Student: Which surface of the target, a DUF2288 domain-containing protein from Myxococcota, does this antibody Fv cover?

Target: MRETLLASMGPIEFSDIRAHLARGAVILVDPSLDLLEVGEAVARDDKARVGTWIEKGLIGKPTLEQIEAWSKIEGPAWTSLVVQPFVLIREGVTSNEPS

Starting Fv: VH: QVQLQESGAELVRPGASVKLSCKASGYTFNDLLMNWVKQRPGQGLEWIGNINLFFNTINYNQKFKDKATLTVDKSSNTAYIQLSSPTSEDSAVYYCTRYDDDIAYWGQGTTLTVSA VL: DIQLTQSPALMSASPGEKVTMTCSASSSAYGIYWYQQKPRSSPKPWIYLTSKLASGVPARFSGSGSGTSYSLTISSMEAEDAATYYCQQGLNGLLTFGGGTKLELK

Computed backbone of the complex, before any changes:
């Protein structure tokens, strides 16, 4: 599981995020969280941890204002991680989280 | 492959509450974003609403907010729509649909007839 | 709420004709889906993400557009293409459908 999640992690452009927004699959992750750790918790259906992050506002849906701002940025400005059917998005570019 | 199996056709009297179901298979039902769509005979498609189990949210088209109630039973991988106080205007085909990656999958539709 | 307006509501085409129908959004949509529906059948995915063909869709179909203006084109009409076509957007999981374009064989 961790290996598969890590292999899906990488930089992403708005044009690719747009497709995931269109199907309601984007989870915005606060920069203070480890993207891979969040991905593992989502993949394990760890309701307690995920619920705590949602309650604290550390993960959620992007706002319409954020999506509009993102639409004006060219190039890969985000990091994505795929946990089917969701795509976790964190602002800022990293290719691999902690090694 | 995602498969969506909807309940069979229903014939109800005006005012008799009705509950339609959509059973999902072919993937994990943990984070369902199931949509319901109405189509009256000879008419277009209308989005009714959806449930997002990841965020624990229910979104309704304002038109259906007082008509439809959406629920999910995770143990049976089944989504439901309940229609309160049906009238002839509720006679339609009701579809469930959801995305799997980029493709939307549709149930076969359930025909609801509300008779006098 | 993004509202979608399809034009024309009804059109006819002879075999071999080029067909173009439009879908206009009240504000920027970030991707449009198209569905084909024939009588007594559920809608079928036809074009997704504005321009990508669903599995089994003939190459004579194409989709294009951005922002508030989108189109579906058939390069050469065939009899089996007679159907109603719906556009759809789903920004943040909130779906909106266009009113449909009914395409008839002339």
């Amino acid at each position: 599981m961790r290996e598969t999640l890590l292999a899906s992690m990488g930089p992403i452009e708005f044009s690719d995020i747009r497709a995931h927004l269109a199907r309601g699959a984007v989870i915005l992750v606060d920069p203070s969280l480890d993207l891979l750790e969040v991905g593992e918790a989502v993949a394990r259906d760890d309701k307690a941890r995920v619920g705590t992050w949602i309650e604290k506002g550390l993960i959620g849906k992007p706002t319409l204002e954020q999506i509009e701002a993102w639409s004006k940025i060219e190039g890969p400005a985000w990091t994505s991680l795929v946990v089917q059917p969701f795509v976790l998005i964190r602002e800022g570019v990293t290719s691999n989280e902690p090694s | 492959q995602v498969q969506l199996q909807e309940s069979g056709a229903e014939l109800v009297r005006p005012g008799a509450s009705v509950k339609l179901s959509c059973k999902a298979s072919g993937y994990t039902f943990n984070d369902l974003l199931m949509n319901w769509v109405k189509q009256r005979p000879g008419q277009g498609l209308e989005w009714i609403g959806n449930i997002n189990l990841f965020f624990n949210t229910i979104n309704y088209n304002q038109k259906f907010k007082d008509k439809a109630t959406l629920t999910v039973d995770k143990s049976s991988n089944t989504a439901y729509i309940q229609l309160s106080s049906p009238t002839s205007e509720d006679s339609a085909v009701y579809y469930c649909t959801r995305y799997d990656d980029d493709i939307a999958y549709w149930g076969q539709g359930t025909t609801l007839t509300v008779s006098a | 709420d993004i509202q979608l307006t399809q034009s024309p509501a009804l059109m006819s085409a002879s075999p071999g004709e080029k067909v173009t129908m439009t879908c206009s959004a009240s504000s920027s949509a970030y991707g449009i889906y198209w569905y084909q529906q024939k009588p007594r059948s559920s809608p079928k995915p036809w074009i997704y993400l504005t321009s990508k063909l669903a599995s089994g869709v003939p190459a004579r179909f194409s989709g294009s557009g951005s922002g508030t203006s989108y189109s579906l084109t058939i390069s050469s009409m065939e009899a089996e293409d007679a159907a109603t076509y719906y556009c759809q957007q789903g920004l943040n999981g909130l779906l909106t459908f266009g009113g449909g374009t009914k395409l008839e064989l002339k």

Tutor: A patch of helices, strands and loops that mixes hydrophobic side chains with basic ones. All structures and binding effects here are predictions, with no binder made or tested. Numbering is sequential along each chain; binder residues carry VH or VL, and unlabelled ones are the target's. Each mutant is built on and compared with the baseline, the best design so far.

Student: What does VH Ala104Pro do?

Tutor: Predicted binding is essentially unchanged, so alanine stays. Neither residue makes steady target contact from this CDR-H3 position.

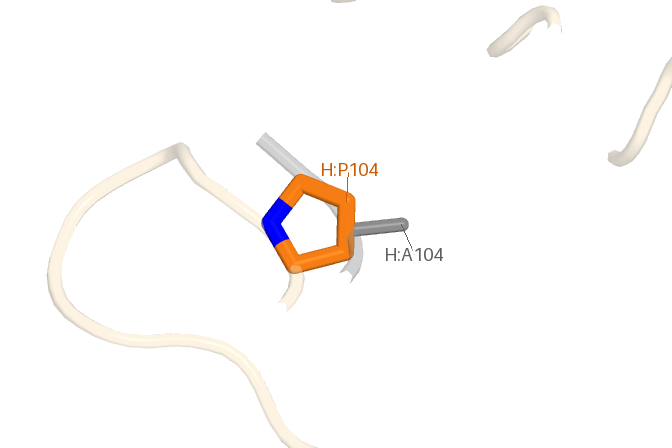
VH Ala104Pro has no target residue close enough to draw; close-ups show old side chains in gray, new ones in orange and target residues in blue. Only one of the repeated predictions is pictured each time, with dashes for its possible hydrogen bonds; the discussion ignores those that don't recur across predictions.

Student: And VH Phe54Tyr, in CDR-H2?

Tutor: It is computed to be strongly unfavorable. The phenylalanine nestles against Ile27, Val42, Val50, Ile59 and Phe86, while the mutant cannot be placed reliably. That hydrophobic cluster probably accommodates a hydroxyl poorly.

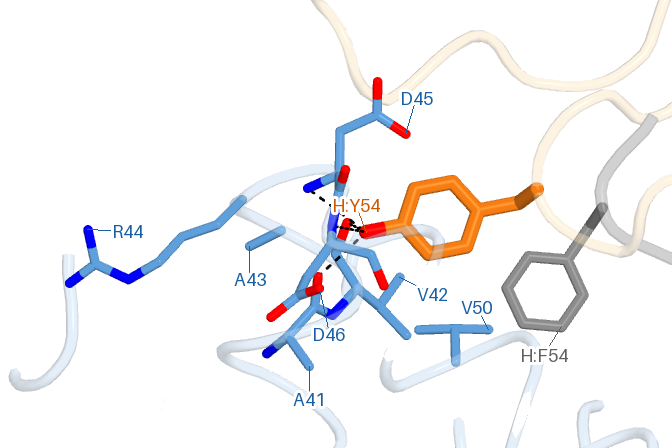
VH Phe54Tyr, with target Val42, Asp45 and Val50.

Student: What about VH Asn30Thr, in CDR-H1?

Tutor: Predicted binding is stronger, making this the baseline. Asparagine lay against Asp45, whereas threonine only grazes Pro85. VH Leu32 gains packing on Pro85, and VH Asp101 loses a backbone hydrogen bond to Arg23. The benefit may come from the loop settling differently.

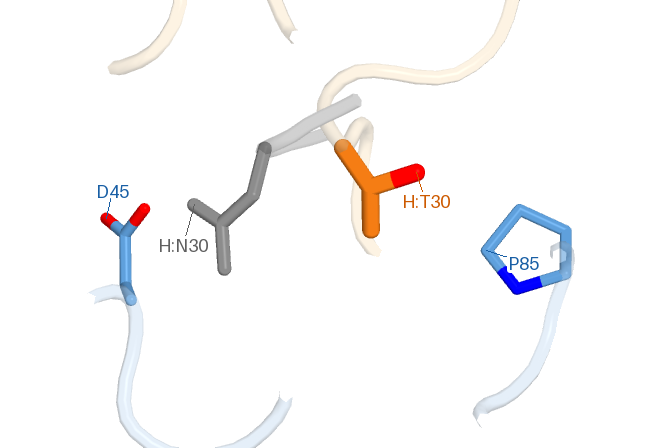
VH Asn30Thr, with target Asp45 and Pro85.

Student: How does VL Gly31Val fare?

Tutor: The modelled interaction gets stronger, and valine is kept. Glycine made no steady contact from CDR-L1; valine reaches Arg18 and Ala22, plausibly filling space beside their helix. VL Asn92 also gains a backbone hydrogen bond to Lys61.

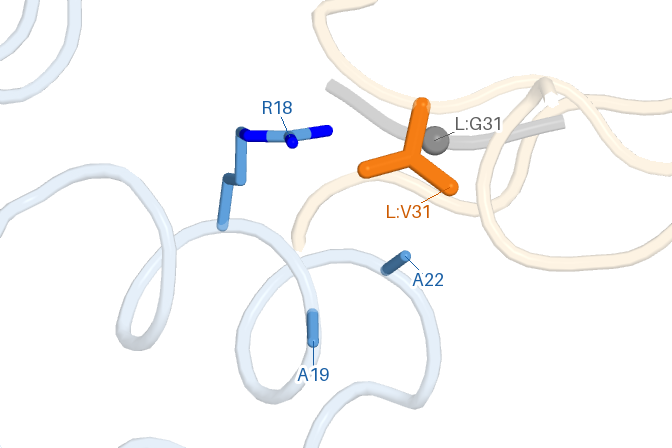
VL Gly31Val, with target Arg18, Ala19 and Ala22.

Student: Suppose VH Asp31Lys and VH Leu33Asn come together?

Tutor: The pair is computed to be unfavorable and is dropped. Aspartate only brushed Pro85, while lysine packs on Pro85 and Phe86 and hydrogen-bonds to Gln84's backbone. Leucine skimmed Arg23 and Gly24; asparagine skims just Gly24. The added contacts don't explain the result, and neither substitution can be blamed alone.

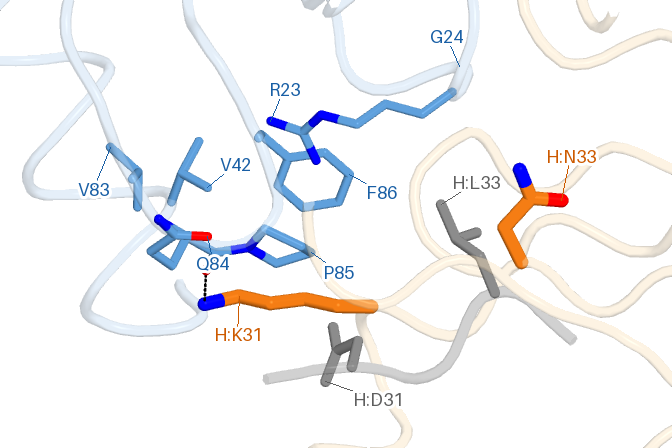
VH Asp31Lys and VH Leu33Asn, with target Arg23, Gly24 and Gln84 to Phe86.

Student: What happens with VH Phe55His?

Tutor: Predicted binding is much weaker. This CDR-H2 phenylalanine covers Ile27, Ile54, Ile59, Gly60 and Lys61; with histidine, no dependable binding arrangement emerges. A smaller, more polar ring presumably suits those isoleucines badly.

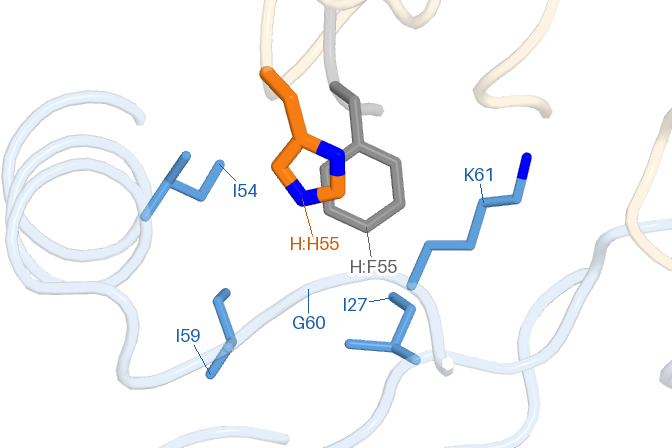
VH Phe55His, with target Ile27, Ile54 and Ile59 to Lys61.

Student: And VL Gly93Asp, in CDR-L3?

Tutor: It is computed to be favorable and joins the baseline. Glycine hardly met Leu21 and Gly24, but aspartate forms a salt bridge with Lys61. VL Asn92 trades hydrogen bonds to Leu21, Lys61 and Pro62 for packing on Leu64, and VH Leu32 reaches Ala25. The charge pair likely helps offset the lost bonds.

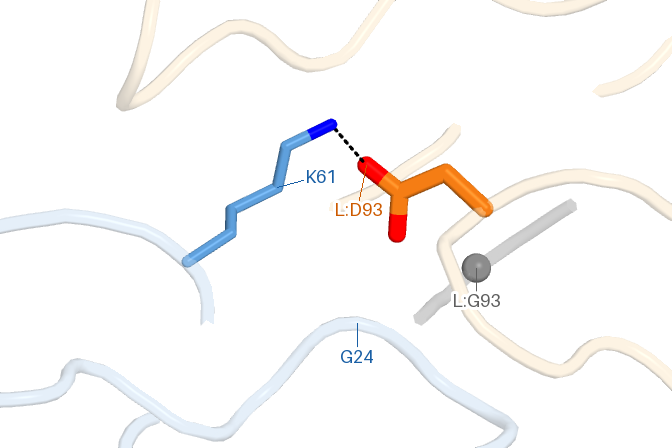
VL Gly93Asp, with target Gly24 and Lys61.

Student: What does VH Asp101Asn change?

Tutor: The modelled interaction holds about level, so aspartate remains. Both CDR-H3 residues only graze Arg23, suggesting this charge contributes little.

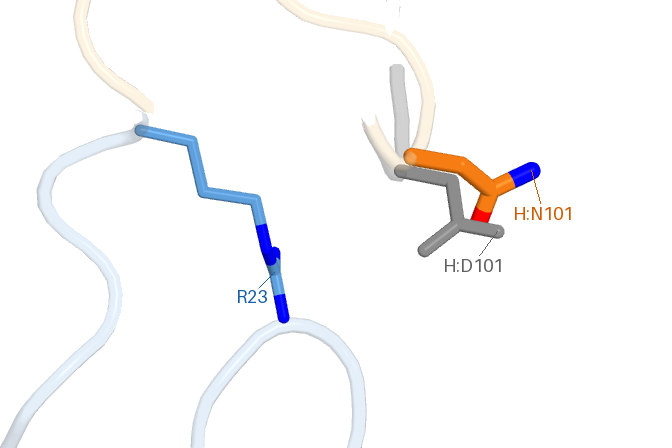
VH Asp101Asn, with target Arg23.

Student: How about VH Thr30Asn with VH Leu32Pro?

Tutor: Predicted binding is stronger, and both are carried forward. Threonine had no steady contact by now; the restored asparagine brushes Pro85 and Phe86. Leucine packed on Ala25, Pro85 and Phe86, while proline sits on Gly24 and Phe86. VH Asp31 gains a salt bridge to Arg23 and packing on Pro85, and VH Leu33 settles against Arg23, though VL Val31 loses Ala22. Proline may shape CDR-H1 helpfully, but its share isn't isolated.

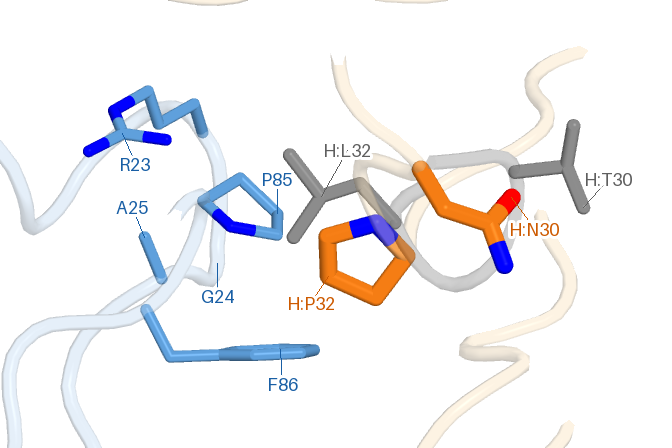
VH Thr30Asn and VH Leu32Pro, with target Arg23 to Ala25, Pro85 and Phe86.

Student: And VH Tyr99Phe, in CDR-H3?

Tutor: It is computed to be roughly neutral, leaving tyrosine in place. The ring keeps Arg23 but loses Ala22, and VH Asp102's salt bridge to Arg23 disappears. The hydroxyl seems dispensable.

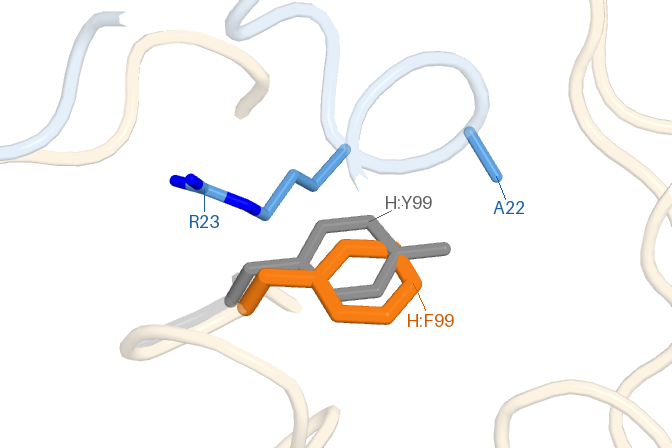
VH Tyr99Phe, with target Ala22 and Arg23.

Student: What comes of VH Phe54Ala?

Tutor: The modelled interaction gets far weaker. Of the ring's hydrophobic partners, alanine retains only Phe86, probably leaving a hollow. VH Phe55 also loses Ile54, VH Asp31 loses Pro85, and the VH Asp102 salt bridge goes. New hydrogen bonds from VL Tyr30 to Arg18 and Ser71 don't compensate.

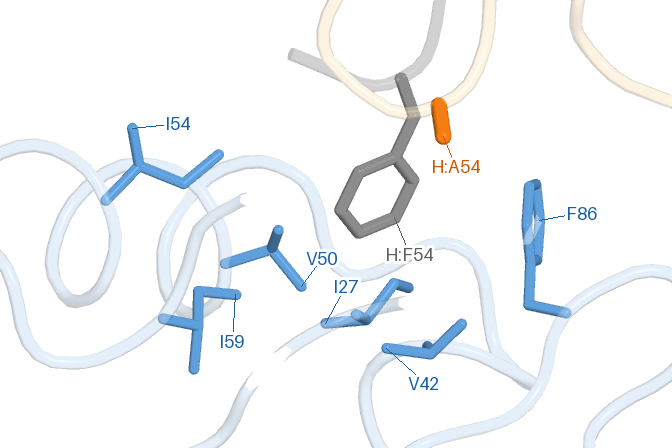
VH Phe54Ala, with target Ile27, Val42, Val50, Ile59 and Phe86.

Student: And VH Leu33Tyr?

Tutor: Predicted binding is much weaker. Leucine packs on Arg23 and Gly24, tyrosine only on Gly24. Although VL Val31 regains Ala22, VH Asp31 loses Pro85, VH Pro32 loses Gly24 and VH Tyr99 loses Ala22. The bulky ring may push its neighbors out of position.

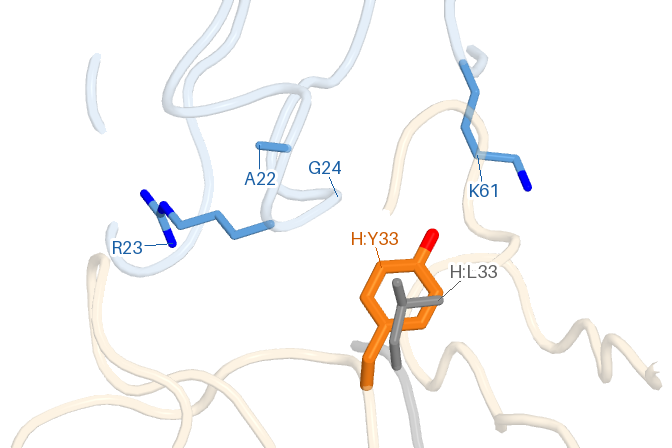
VH Leu33Tyr, with target Ala22 to Gly24 and Lys61.

Student: What about VL Leu91Asn, in CDR-L3?

Tutor: The modelled interaction barely shifts, so leucine stays. Asparagine swaps Leu21, Leu64 and Ile67 for Arg18. Some packing elsewhere is lost, but new hydrogen bonds may balance that: VH Thr57 to Lys61, and a backbone bond between VL Gly90 and Arg18.

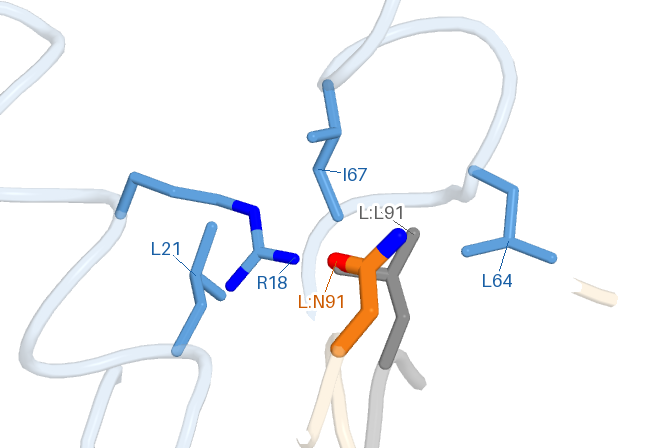
VL Leu91Asn, with target Arg18, Leu21, Leu64 and Ile67.

Student: How does VL Tyr30Glu compare?

Tutor: Predicted binding is about the same, and the baseline stands. In CDR-L1, tyrosine rests on Phe14, Arg18, Ile67 and Ser71. Glutamate keeps all but Ser71 and adds a salt bridge to Arg18, perhaps making up for the missing ring.

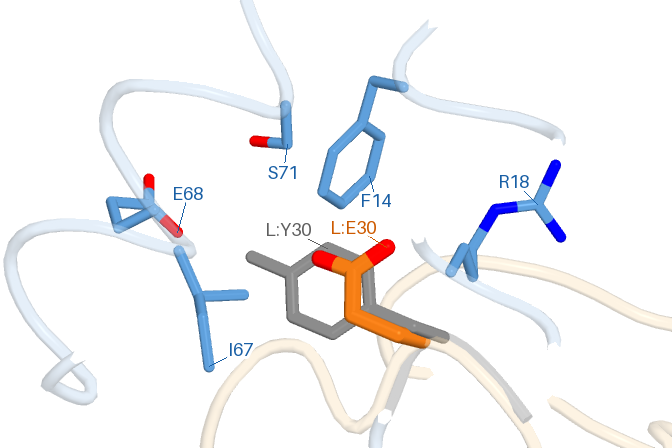
VL Tyr30Glu, with target Phe14, Arg18, Ile67 and Ser71.

Student: And VH Thr57Gln, in CDR-H2?

Tutor: It is computed to make little difference and isn't kept. Threonine only skirts Lys61, while the longer glutamine hydrogen-bonds to it. That bond may be worth little more than the ones to water it replaces.

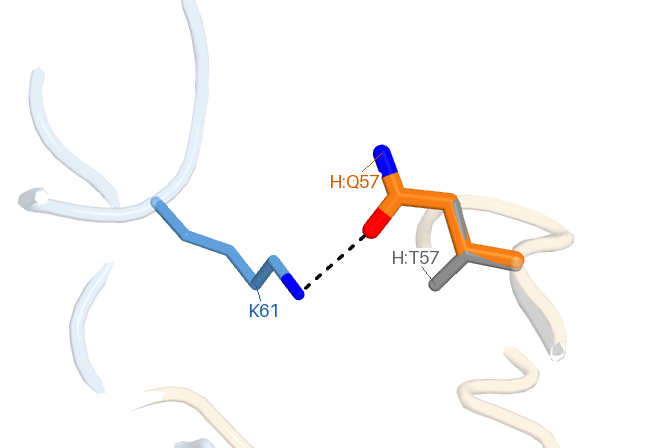
VH Thr57Gln, with target Lys61.

Student: What if VH Phe29His accompanies VL Leu91Glu?

Tutor: Together they make the modelled interaction weaker. In CDR-H1, histidine keeps phenylalanine's packing on Gln84 and Pro85 and adds a hydrogen bond to Gln84. Glutamate retains Leu64 but loses Leu21 and Ile67. VH Tyr99, VL Tyr30 and VL Val31 also shed contacts. A charge among hydrophobic residues could be costly, though either substitution might be responsible.

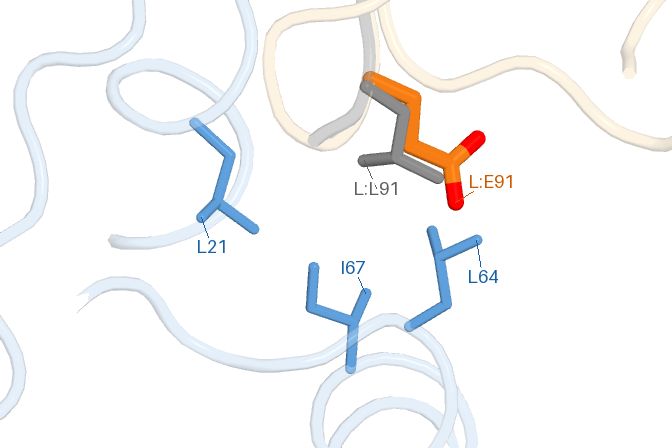
VL Leu91Glu, with target Leu21, Leu64 and Ile67.

Student: What does VL Tyr30Phe do?

Tutor: Predicted binding hardly changes, and tyrosine is retained. Both rings meet Phe14, Arg18, Ile67 and Ser71, so the hydroxyl apparently adds little.

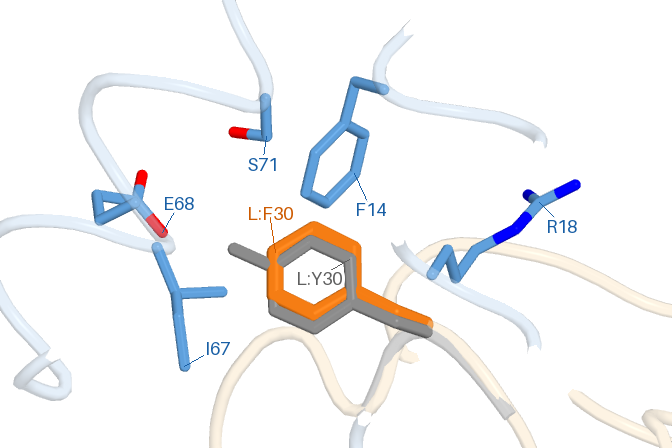
VL Tyr30Phe, with target Phe14, Arg18, Ile67 and Ser71.

Student: And VH Phe54Asp with VH Tyr99Asp?

Tutor: The combination is computed to be severely unfavorable, and its position on the target is uncertain. It removes one ring from the hydrophobic cluster and another from Ala22 and Arg23. Given the earlier substitutions of VH Phe54, a charge there is a likely culprit, but the effects aren't separated.

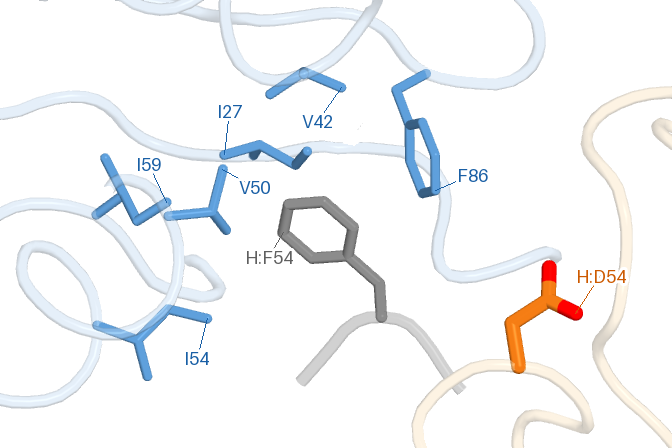
VH Phe54Asp laid onto the baseline's pose, with target Ile27, Val42, Val50, Ile59 and Phe86.

Student: Which design comes out best overall?

Tutor: The one carrying VH Leu32Pro, VL Gly31Val and VL Gly93Asp, with VH Asn30 restored. Its predicted binding is far stronger than the starting design's, and its interface is modelled with confidence.

Final Fv: VH: QVQLQESGAELVRPGASVKLSCKASGYTFNDPLMNWVKQRPGQGLEWIGNINLFFNTINYNQKFKDKATLTVDKSSNTAYIQLSSPTSEDSAVYYCTRYDDDIAYWGQGTTLTVSA VL: DIQLTQSPALMSASPGEKVTMTCSASSSAYVIYWYQQKPRSSPKPWIYLTSKLASGVPARFSGSGSGTSYSLTISSMEAEDAATYYCQQGLNDLLTFGGGTKLELK

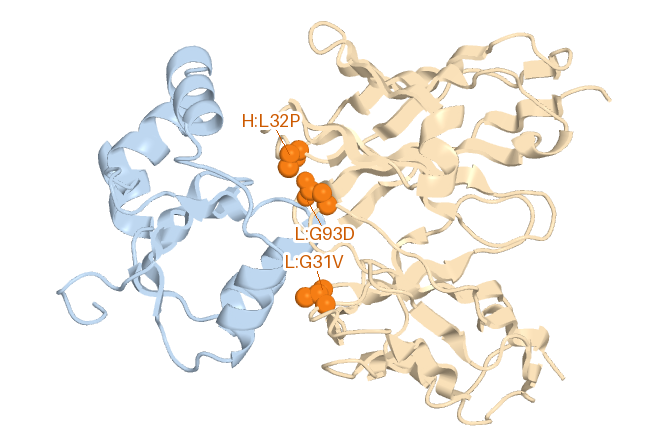
The whole final complex, with the target pale blue, the binder pale orange and side chains that differ from the start as orange spheres.

Student: So what does this target want from a binder?

Tutor: The predictions favor phenylalanines at VH 54 and VH 55, covering the hydrophobic surface around Ile27, Val50, Ile54 and Phe86. They also favor leucine at VH 33 beside Arg23, proline at VH 32 in the company of VH Asn30, a small hydrophobic residue at VL 31 against Arg18, and an acid at VL 93 facing Lys61. VH Asp31 and VH Asp102 pair with Arg23, though neither is varied alone. There is more latitude at VL 30, which takes either aromatic ring or glutamate, at VH 99, which takes either ring, and at VL 91, which tolerates asparagine. The predictions argue against shrinking the CDR-H2 phenylalanines or making them more polar, against a bulky ring at VH 33, and against assuming that an extra hydrogen bond will help.